# Paired edits to an antibody Fv against a putative quinol monooxygenase

The target is a putative quinol monooxygenase from Pedobacter, and the binder is an antibody Fv with a heavy chain (H:) and a light chain (L:), each numbered sequentially.

Target sequence: MTFVIVGFVNTLTFAQSVQMVRIAKLEIYPEHLAQYKKLLEEEITSSIKKEPGVLTLYAVAEKDRPNFITIFETYLDEQAYQKHLKSPHFIKYKTSTEKMVKNLELIPCLPISLGAKQKH

Starting design: VH: EVQLVESGPALVKPTQTLTLTCSFSGFSLTTFKERVSWIRQPPGKALEWLALIRGSEDDDYITYSSSLKTRLTISKDTSKSQVVLTMTNMDPVDTATYYCARSNGLPLGYELAFDLWGRGTLVTVSS VL: QPVLTQPPSASGTPGQRVTISCSGSSSNIAFVHVSWYQQVPGTAPKLLIYGNDDRPSGVPDRFSGSKSATSASLAISGLQSEDEADYYCAAPDARRPDVAVFGGGTKLTVL

Predicted structure:
Amino acid sequence: MTFVIVGFVNTLTFAQSVQMVRIAKLEIYPEHLAQYKKLLEEEITSSIKKEPGVLTLYAVAEKDRPNFITIFETYLDEQAYQKHLKSPHFIKYKTSTEKMVKNLELIPCLPISLGAKQKH
Amino acid sequence: EVQLVESGPALVKPTQTLTLTCSFSGFSLTTFKERVSWIRQPPGKALEWLALIRGSEDDDYITYSSSLKTRLTISKDTSKSQVVLTMTNMDPVDTATYYCARSNGLPLGYELAFDLWGRGTLVTVSS
Amino acid sequence: QPVLTQPPSASGTPGQRVTISCSGSSSNIAFVHVSWYQQVPGTAPKLLIYGNDDRPSGVPDRFSGSKSATSASLAISGLQSEDEADYYCAAPDARRPDVAVFGGGTKLTVL
């Protein structure tokens, strides 16, 4: 989507102040990687399906180090984010995978631009 | 019954190393669900978190306060239901009540709530 | 490391409602849950609120929690003389969630 901003900072400021964005970086124990990926896929599928306020959950593995996973997460607002953290499917994912995660880094982000093409 | 009990010396001289033991019952540290932390409180002052340990039989996952990291060591012995904290180079400003506390079972990576506390043990650092 | 700021004191009379604030940066407190602890002098802290607004079994419903992007609040309604204690908020560091941070504490006096 090409967004052409004509003129007014005030209109843009009013429209964009509320999305929550986070990056999660995980190191998974190699012996747990296959099961971890299955549980992560189930959680992402459930979150996108059941929670209108969960906008983006893109999980990728590094090609040369597949047990290093990055998740890019966007939420409608702080309320949607807090609701997601209390959801049964998220709790199931976290409790089931806790022993599989060697290291976890969570990086709160300020959005600069959140572009994606619409899927059909 | 679920409980934690701190033990260790009541008096330590400056420069000495403090060793504290947290003996617990009614839960185990054999999965990543349960977490034990050490938290201290100087007399009349605020609570200060020091260290956390969790993990399985194979690995311990350990986190330290950044300001005290070089002075702290935490370990567990799951067969004895104990967590041990060692703090080096003690100073009179380290005089405090030391607590061990369990995270309640809701710490899902975004919450760390201490649902069970020991009674605390006062450690005085004095010449 | 994040900082949680509480007023050093608060007061109220029996039957009144008192609130205690816990302020933090939107880069931390907005991304985590806050918990609250009561400490009667000479005793260990006791969990009052977890998950921003949930009460453990045995905590009266006159204790309640709330949360915004920059602060958390503990409310005590129907204030009683036994509520005189120190109150602490706590939260994990959003970047390193096994790291805990406590607020400086609020001494509540019941007049």

Every structure and every effect on binding described here is computed by a prediction model and is at best a reasonable guess, not a measurement.

## H:R54V and H:Y61W

Both edits fall in CDR-H2. In the starting design, which is the first working design, H:R54 lies at the edge of the interface and only grazes target E98, while H:Y61 has no lasting contact with the target. The first edit swaps a charged side chain for a small apolar one; the second enlarges an aromatic ring.

The variant is predicted to destabilize the complex, and the working design stays unchanged. Neither new residue is placed with confidence. Losing a positive charge near acidic E98 probably does not help, but the two edits are not separated.

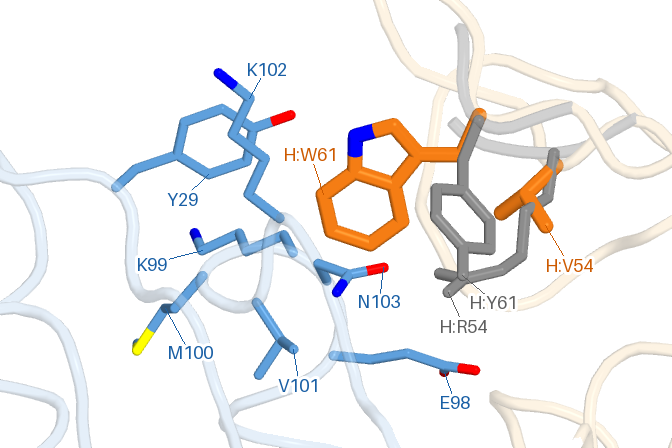
H:R54V and H:Y61W laid onto the earlier design's pose, near target Y29, E98 and K99, with old side chains gray, new ones orange and target residues blue. Only one of the repeated predictions is pictured each time, with dashes for its possible hydrogen bonds; only those that persist from model to model count as bonds in the text.

## L:F31Y and L:V32Y

These neighbors sit in CDR-L1. L:F31 packs against target M20, R22, Y81 and P108, and its backbone hydrogen-bonds to Y81. L:V32 contributes a backbone hydrogen bond to Q82. The first edit adds only a hydroxyl group; the second replaces a small apolar side chain with a large aromatic one.

Affinity is expected to be reduced, so neither tyrosine is kept. The model gives no reliable placement for either. An extra polar group at 31 or extra bulk at 32 may disturb this packed region, and the pair cannot say which matters more.

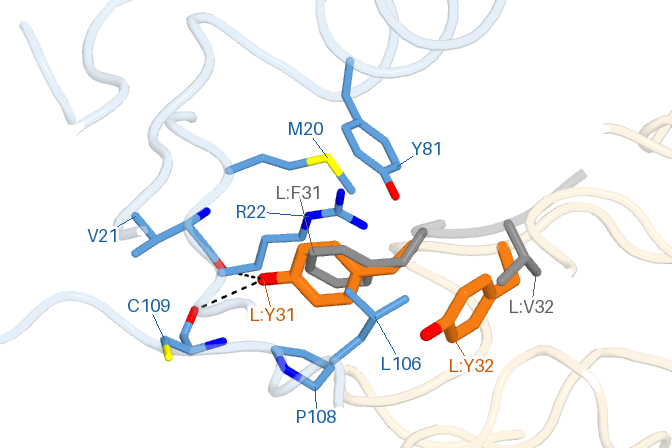
L:F31Y and L:V32Y beside target M20, R22, Y81 and P108.

## H:R54D and H:L108V

H:R54 again starts with a slight contact to E98. H:L108, in CDR-H3, packs against target K94. One edit reverses a charge, and the other trims an apolar side chain while keeping its character.

This variant is expected to be a weaker binder than the working design, which is retained. The new contacts are not resolved with confidence. An aspartate near E98 would likely bring like charges together, though the shorter side chain at 108 could also contribute.

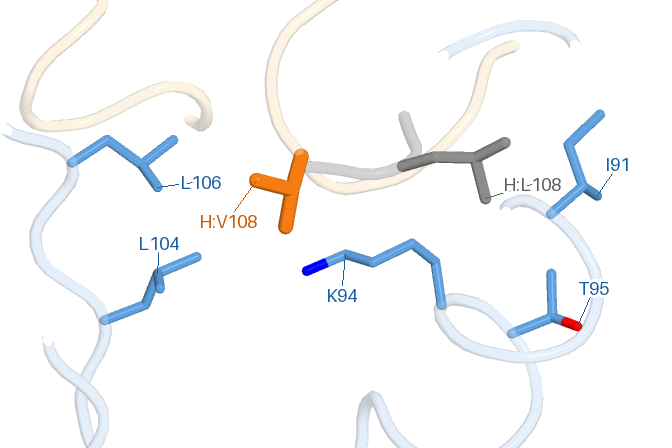
H:L108V in CDR-H3, with target K94, T95, L104 and L106 nearby.

## H:R35F and H:D59Y

H:R35, in CDR-H1, forms a salt bridge with target E98. H:D59, in CDR-H2, makes only marginal contact with Y29. Both edits exchange a charged residue for an aromatic one.

Predicted affinity falls, and the working design carries on as before. No dependable interface emerges for either replacement. Phenylalanine cannot form the salt bridge to E98, which is a plausible cost, but the contribution of H:D59Y remains unknown.

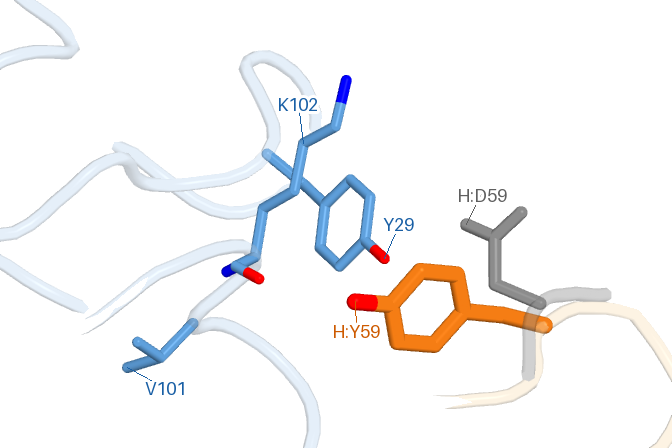
H:D59Y laid onto the earlier design's pose, near target Y29, V101 and K102.

## L:I29P and L:G51Q

L:I29, in CDR-L1, is at the fringe of the interface, lightly touching Q82. L:G51, in CDR-L2, offers a backbone hydrogen bond to target K86. The edits place a conformationally restricted proline in one loop and a longer polar side chain in the other.

The complex is predicted to be less stable, so both original residues remain. The variant's contacts cannot be read reliably. Proline's rigidity and the added bulk at 51 could each disturb a loop, but the contacts do not show which does.

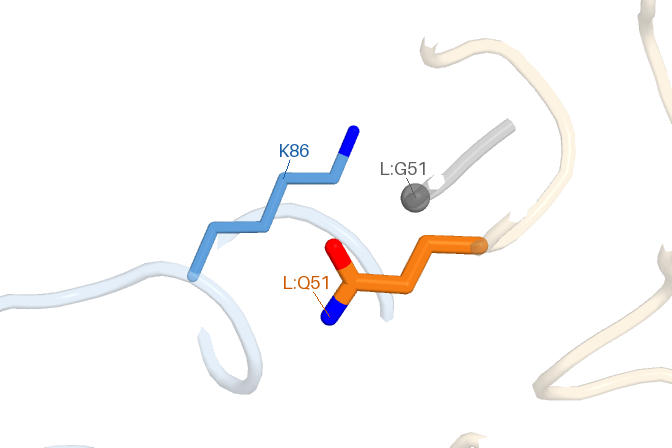
L:G51Q in CDR-L2, facing target K86.

## H:R35N and L:D54Q

Each original residue takes part in a salt bridge: H:R35 with target E98, and L:D54, in CDR-L2, with target K86. Both replacements are polar but uncharged.

The variant is predicted to bind more weakly, and neither edit is adopted. Its interface is not modelled with confidence. The likely reason is the loss of charge pairing, since neither asparagine nor glutamine can form a salt bridge; how the loss divides between the two sites is unresolved.

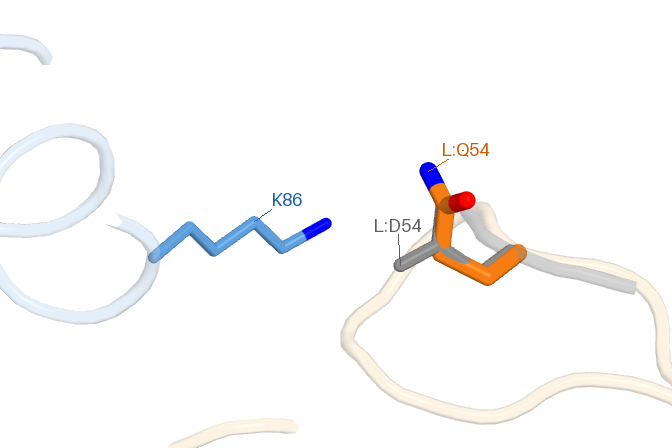
L:D54Q laid onto the earlier design's pose, with target K86.

## L:N52M and L:R95H

L:N52, in CDR-L2, hydrogen-bonds to target Q82. L:R95, in CDR-L3, runs lightly along the strand residues L104 through P108. Methionine brings an apolar side chain to the first site, and histidine a smaller one to the second.

The edits are expected to reduce affinity, leaving the working design in place. Neither substituted residue has a trustworthy pose. Methionine's side chain cannot replace a polar interaction with Q82, which may account for part of the drop; L:R95H may account for some as well.

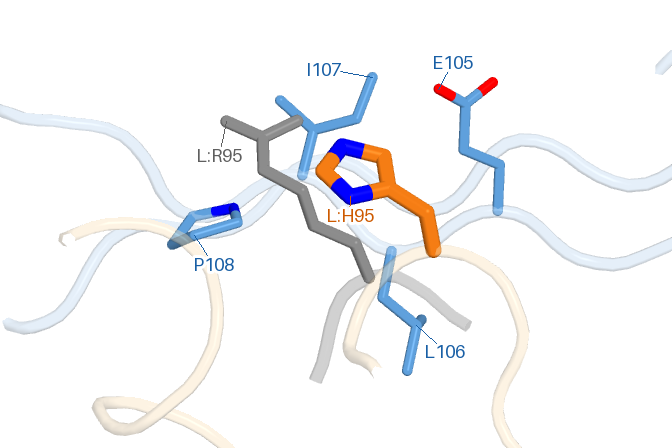
L:R95H in CDR-L3, alongside target E105, L106, I107 and P108.

## L:A30G and L:F31W

Both sites are in CDR-L1. L:A30 makes a backbone hydrogen bond to Q82, and L:F31 still has its packing against M20, R22, Y81 and P108. The edits remove a methyl group at 30 and put a larger aromatic side chain at 31.

The variant is expected to be a stronger binder, and both edits enter the working design. L:W31 keeps the backbone hydrogen bond to Y81 and extends its packing to V21 and Y75. L:G30 retains only light contacts, and H:Y110 loses its hydrogen bond to R22. The larger aromatic surface is a reasonable explanation for the gain, although the glycine's share is not isolated.

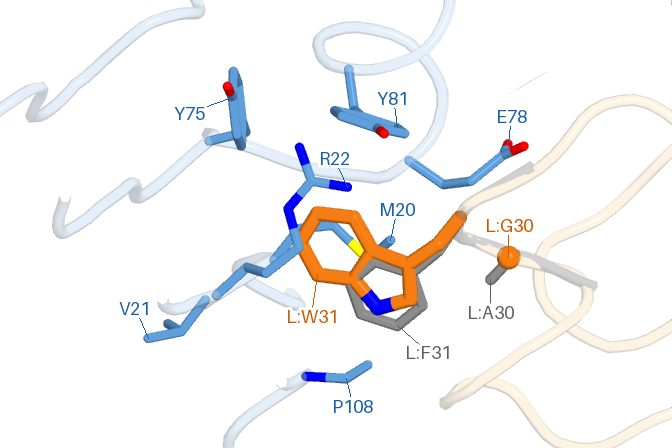
L:F31W and L:A30G beside target M20, V21, R22, Y75, Y81 and P108.

## H:R35Y and H:R54Y

In the updated working design, H:R35 and H:R54 both form salt bridges with target E98. These edits replace both arginines with tyrosine, which is aromatic and uncharged.

The complex is predicted to be strongly destabilized, and both arginines stay. The tyrosines have no reliable contacts in the model. Removing both positive partners of E98 at once fits the size of the drop.

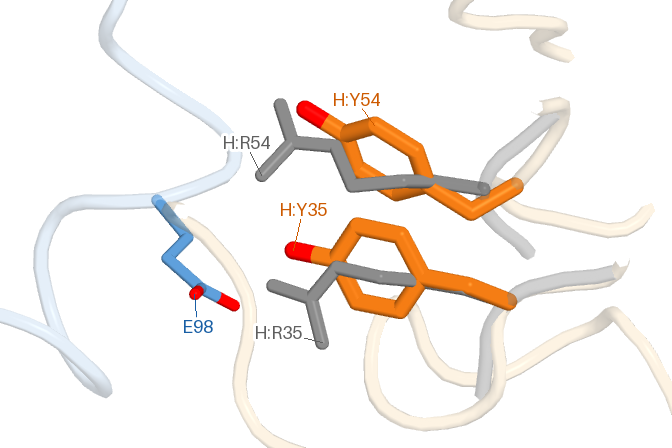
H:R54Y and H:R35Y laid onto the earlier design's pose, with target E98.

## H:Y110F and L:W31Q

H:Y110, in CDR-H3, now packs against target L85. L:W31 holds the broad set of contacts described above. One edit removes a hydroxyl group, and the other replaces a large aromatic side chain with a polar one.

Predicted affinity falls sharply, so the working design is unaltered. The resulting interface is too uncertain to interpret. Loss of the aromatic surface at 31 is the more evident change, but the effect of H:Y110F is not known separately.

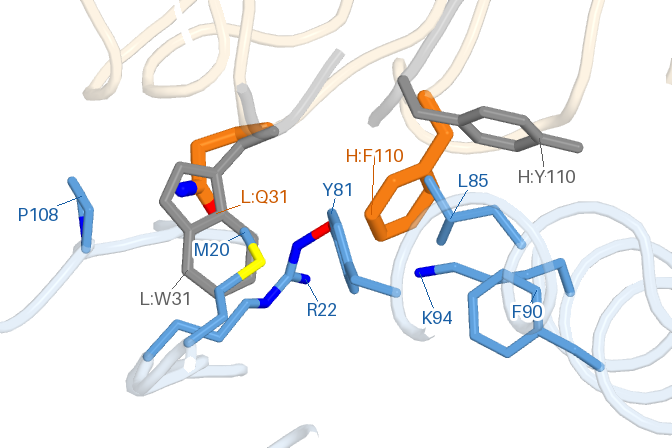
L:W31Q and H:Y110F, with target M20, R22, Y81, L85, F90 and P108.

## H:K33T and H:L108A

H:K33, in CDR-H1, has a minor contact with target E98, and H:L108 now touches K94 and E98 only lightly. Both edits shorten the side chain, and the first also removes a positive charge.

Binding is predicted to be essentially unchanged, and the working design is kept. H:T33 has no stable target contact, while H:A108 keeps the light touches of its predecessor. Elsewhere, L:P97 gains packing on L104, as H:L106 and H:P107 lose theirs on I91 and K94. Since the original contacts are weak, a small net effect is unsurprising.

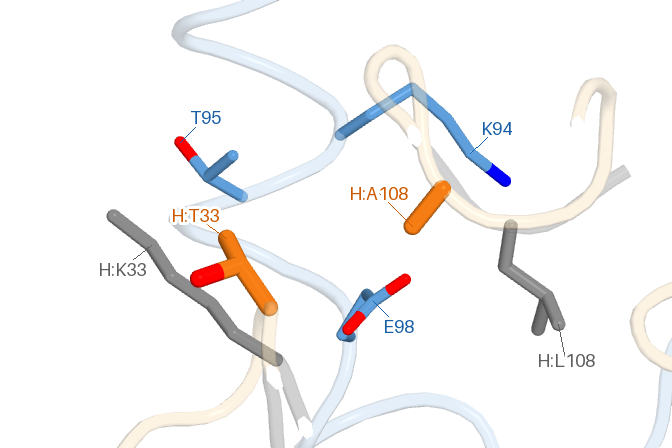
H:L108A and H:K33T near target K94, T95 and E98.

## L:S27D and L:A94M

L:S27, in CDR-L1, brushes target P108, and L:A94, in CDR-L3, brushes L106. The edits introduce a negative charge at the first site and a longer apolar side chain at the second.

The variant is expected to bind less tightly, and neither edit is carried forward. No new contact can be assigned with confidence. The slight original contacts do not explain the result.

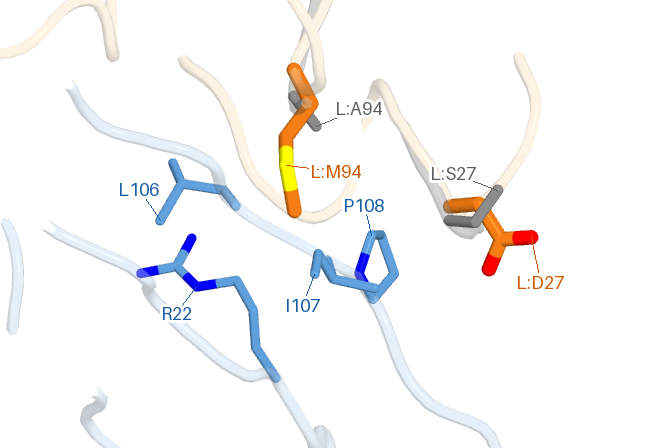
L:A94M and L:S27D near target R22, L106, I107 and P108.

## H:D58K and L:H33Q

H:D58, in CDR-H2, has no steady contact with the target. L:H33, in CDR-L1, hydrogen-bonds to Q82 and packs against L85 and K86. The first edit reverses a charge; the second exchanges an aromatic ring for a flexible polar side chain.

The complex is predicted to be much more stable, and both edits join the working design. H:K58 forms a salt bridge with target E31 and packs on Y29. L:Q33 keeps the hydrogen bond to Q82 and the packing on L85, but not that on K86, and H:L106 and H:P107 lose packing on I91 and K94. The new charge pair with E31 is a likely contributor, though the two edits are untested apart.

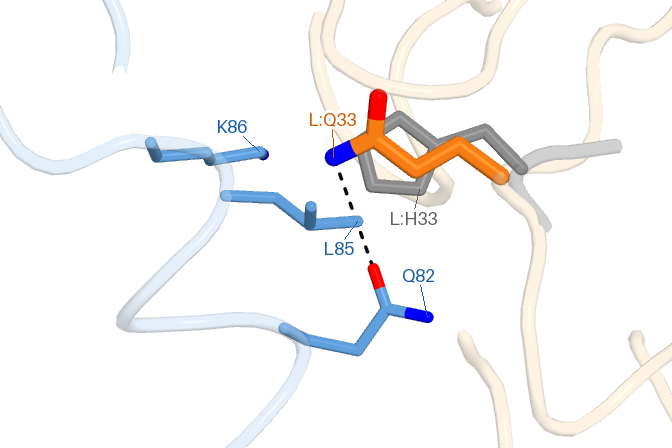
L:H33Q in CDR-L1, with target Q82, L85 and K86.

## H:R54K and L:Q33H

H:R54 now both packs on and forms a salt bridge with target E98. L:Q33 has the contacts just described. Lysine preserves the positive charge at 54, while histidine restores the starting residue at 33.

Affinity is expected to drop steeply, and the working design stands. H:K54 retains the salt bridge but not the packing, and L:H33 retains the hydrogen bond to Q82 but not the packing on L85. The reduced packing may matter, yet it hardly explains so large an effect, and the two edits remain entangled.

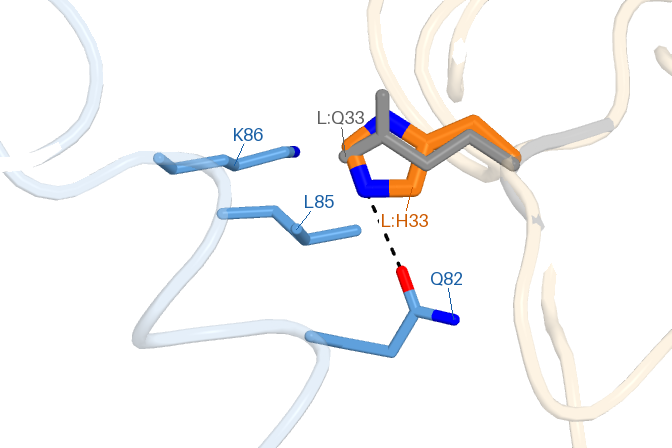
L:Q33H in CDR-L1, with target Q82, L85 and K86.

## H:F32S and H:K33H

Both residues lie in CDR-H1. H:F32 packs against target K99, and H:K33 has no steady contact. The edits put a small polar residue at 32 and an aromatic, potentially hydrogen-bonding one at 33.

The variant is predicted to bind more tightly, and both edits are carried forward. H:S32 makes a backbone hydrogen bond to K99, as does the unedited H:T30. H:H33 packs on T95 and E98 and hydrogen-bonds to E98. These added contacts plausibly support the gain, without showing which edit contributes more.

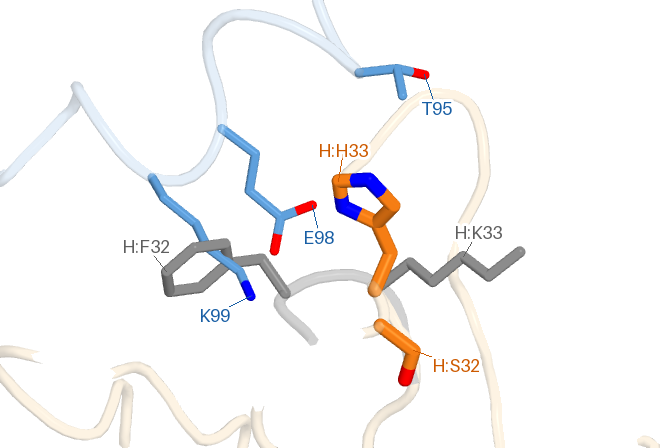
H:K33H and H:F32S beside target T95, E98 and K99.

## The final design

This last variant is the best design overall, and its predicted affinity is far higher than that of the start. It combines L:A30G, L:F31W, H:D58K, L:H33Q, H:F32S and H:K33H.

Final design: VH: EVQLVESGPALVKPTQTLTLTCSFSGFSLTTSHERVSWIRQPPGKALEWLALIRGSEKDDYITYSSSLKTRLTISKDTSKSQVVLTMTNMDPVDTATYYCARSNGLPLGYELAFDLWGRGTLVTVSS VL: QPVLTQPPSASGTPGQRVTISCSGSSSNIGWVQVSWYQQVPGTAPKLLIYGNDDRPSGVPDRFSGSKSATSASLAISGLQSEDEADYYCAAPDARRPDVAVFGGGTKLTVL

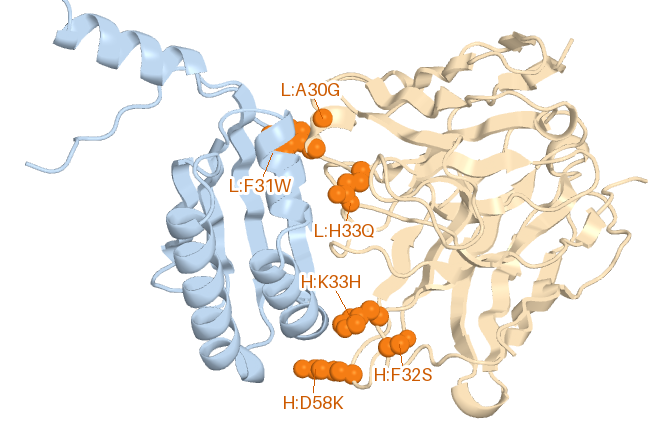
The whole final complex, with the target pale blue, the binder pale orange and the side chains that differ from the start shown as orange spheres.

## What this target favors in a binder

The predictions favor positive charge opposite target E98. H:R35 and H:R54 both pair with it, and every variant that replaces either one is expected to bind more weakly. Even lysine at 54 appears in a much weaker variant, although L:Q33H accompanies it. H:K58 suggests a second useful charge pair, with E31.

Around M20, Y75, Y81 and P108, the predictions favor a large aromatic side chain at L:31. Tryptophan appears in the improved designs, whereas tyrosine and glutamine appear in weaker ones, always with a second edit present.

Facing K86, acidic side chains at L:53 and L:54 suit the target's positive charge; the variant that neutralizes L:54 is predicted to be weaker, but it also loses H:R35. Near Q82, polar residues at L:52 and L:33 fit the modelled hydrogen bonds, with glutamine at 33 present in the stronger designs.

CDR-H1 seems to favor serine at 32 and histidine at 33 as a pair. H:L108 looks more tolerant: alanine there, together with H:K33T, leaves predicted binding about level. The main things to avoid are losing the arginines opposite E98 and giving up the aromatic surface at L:31.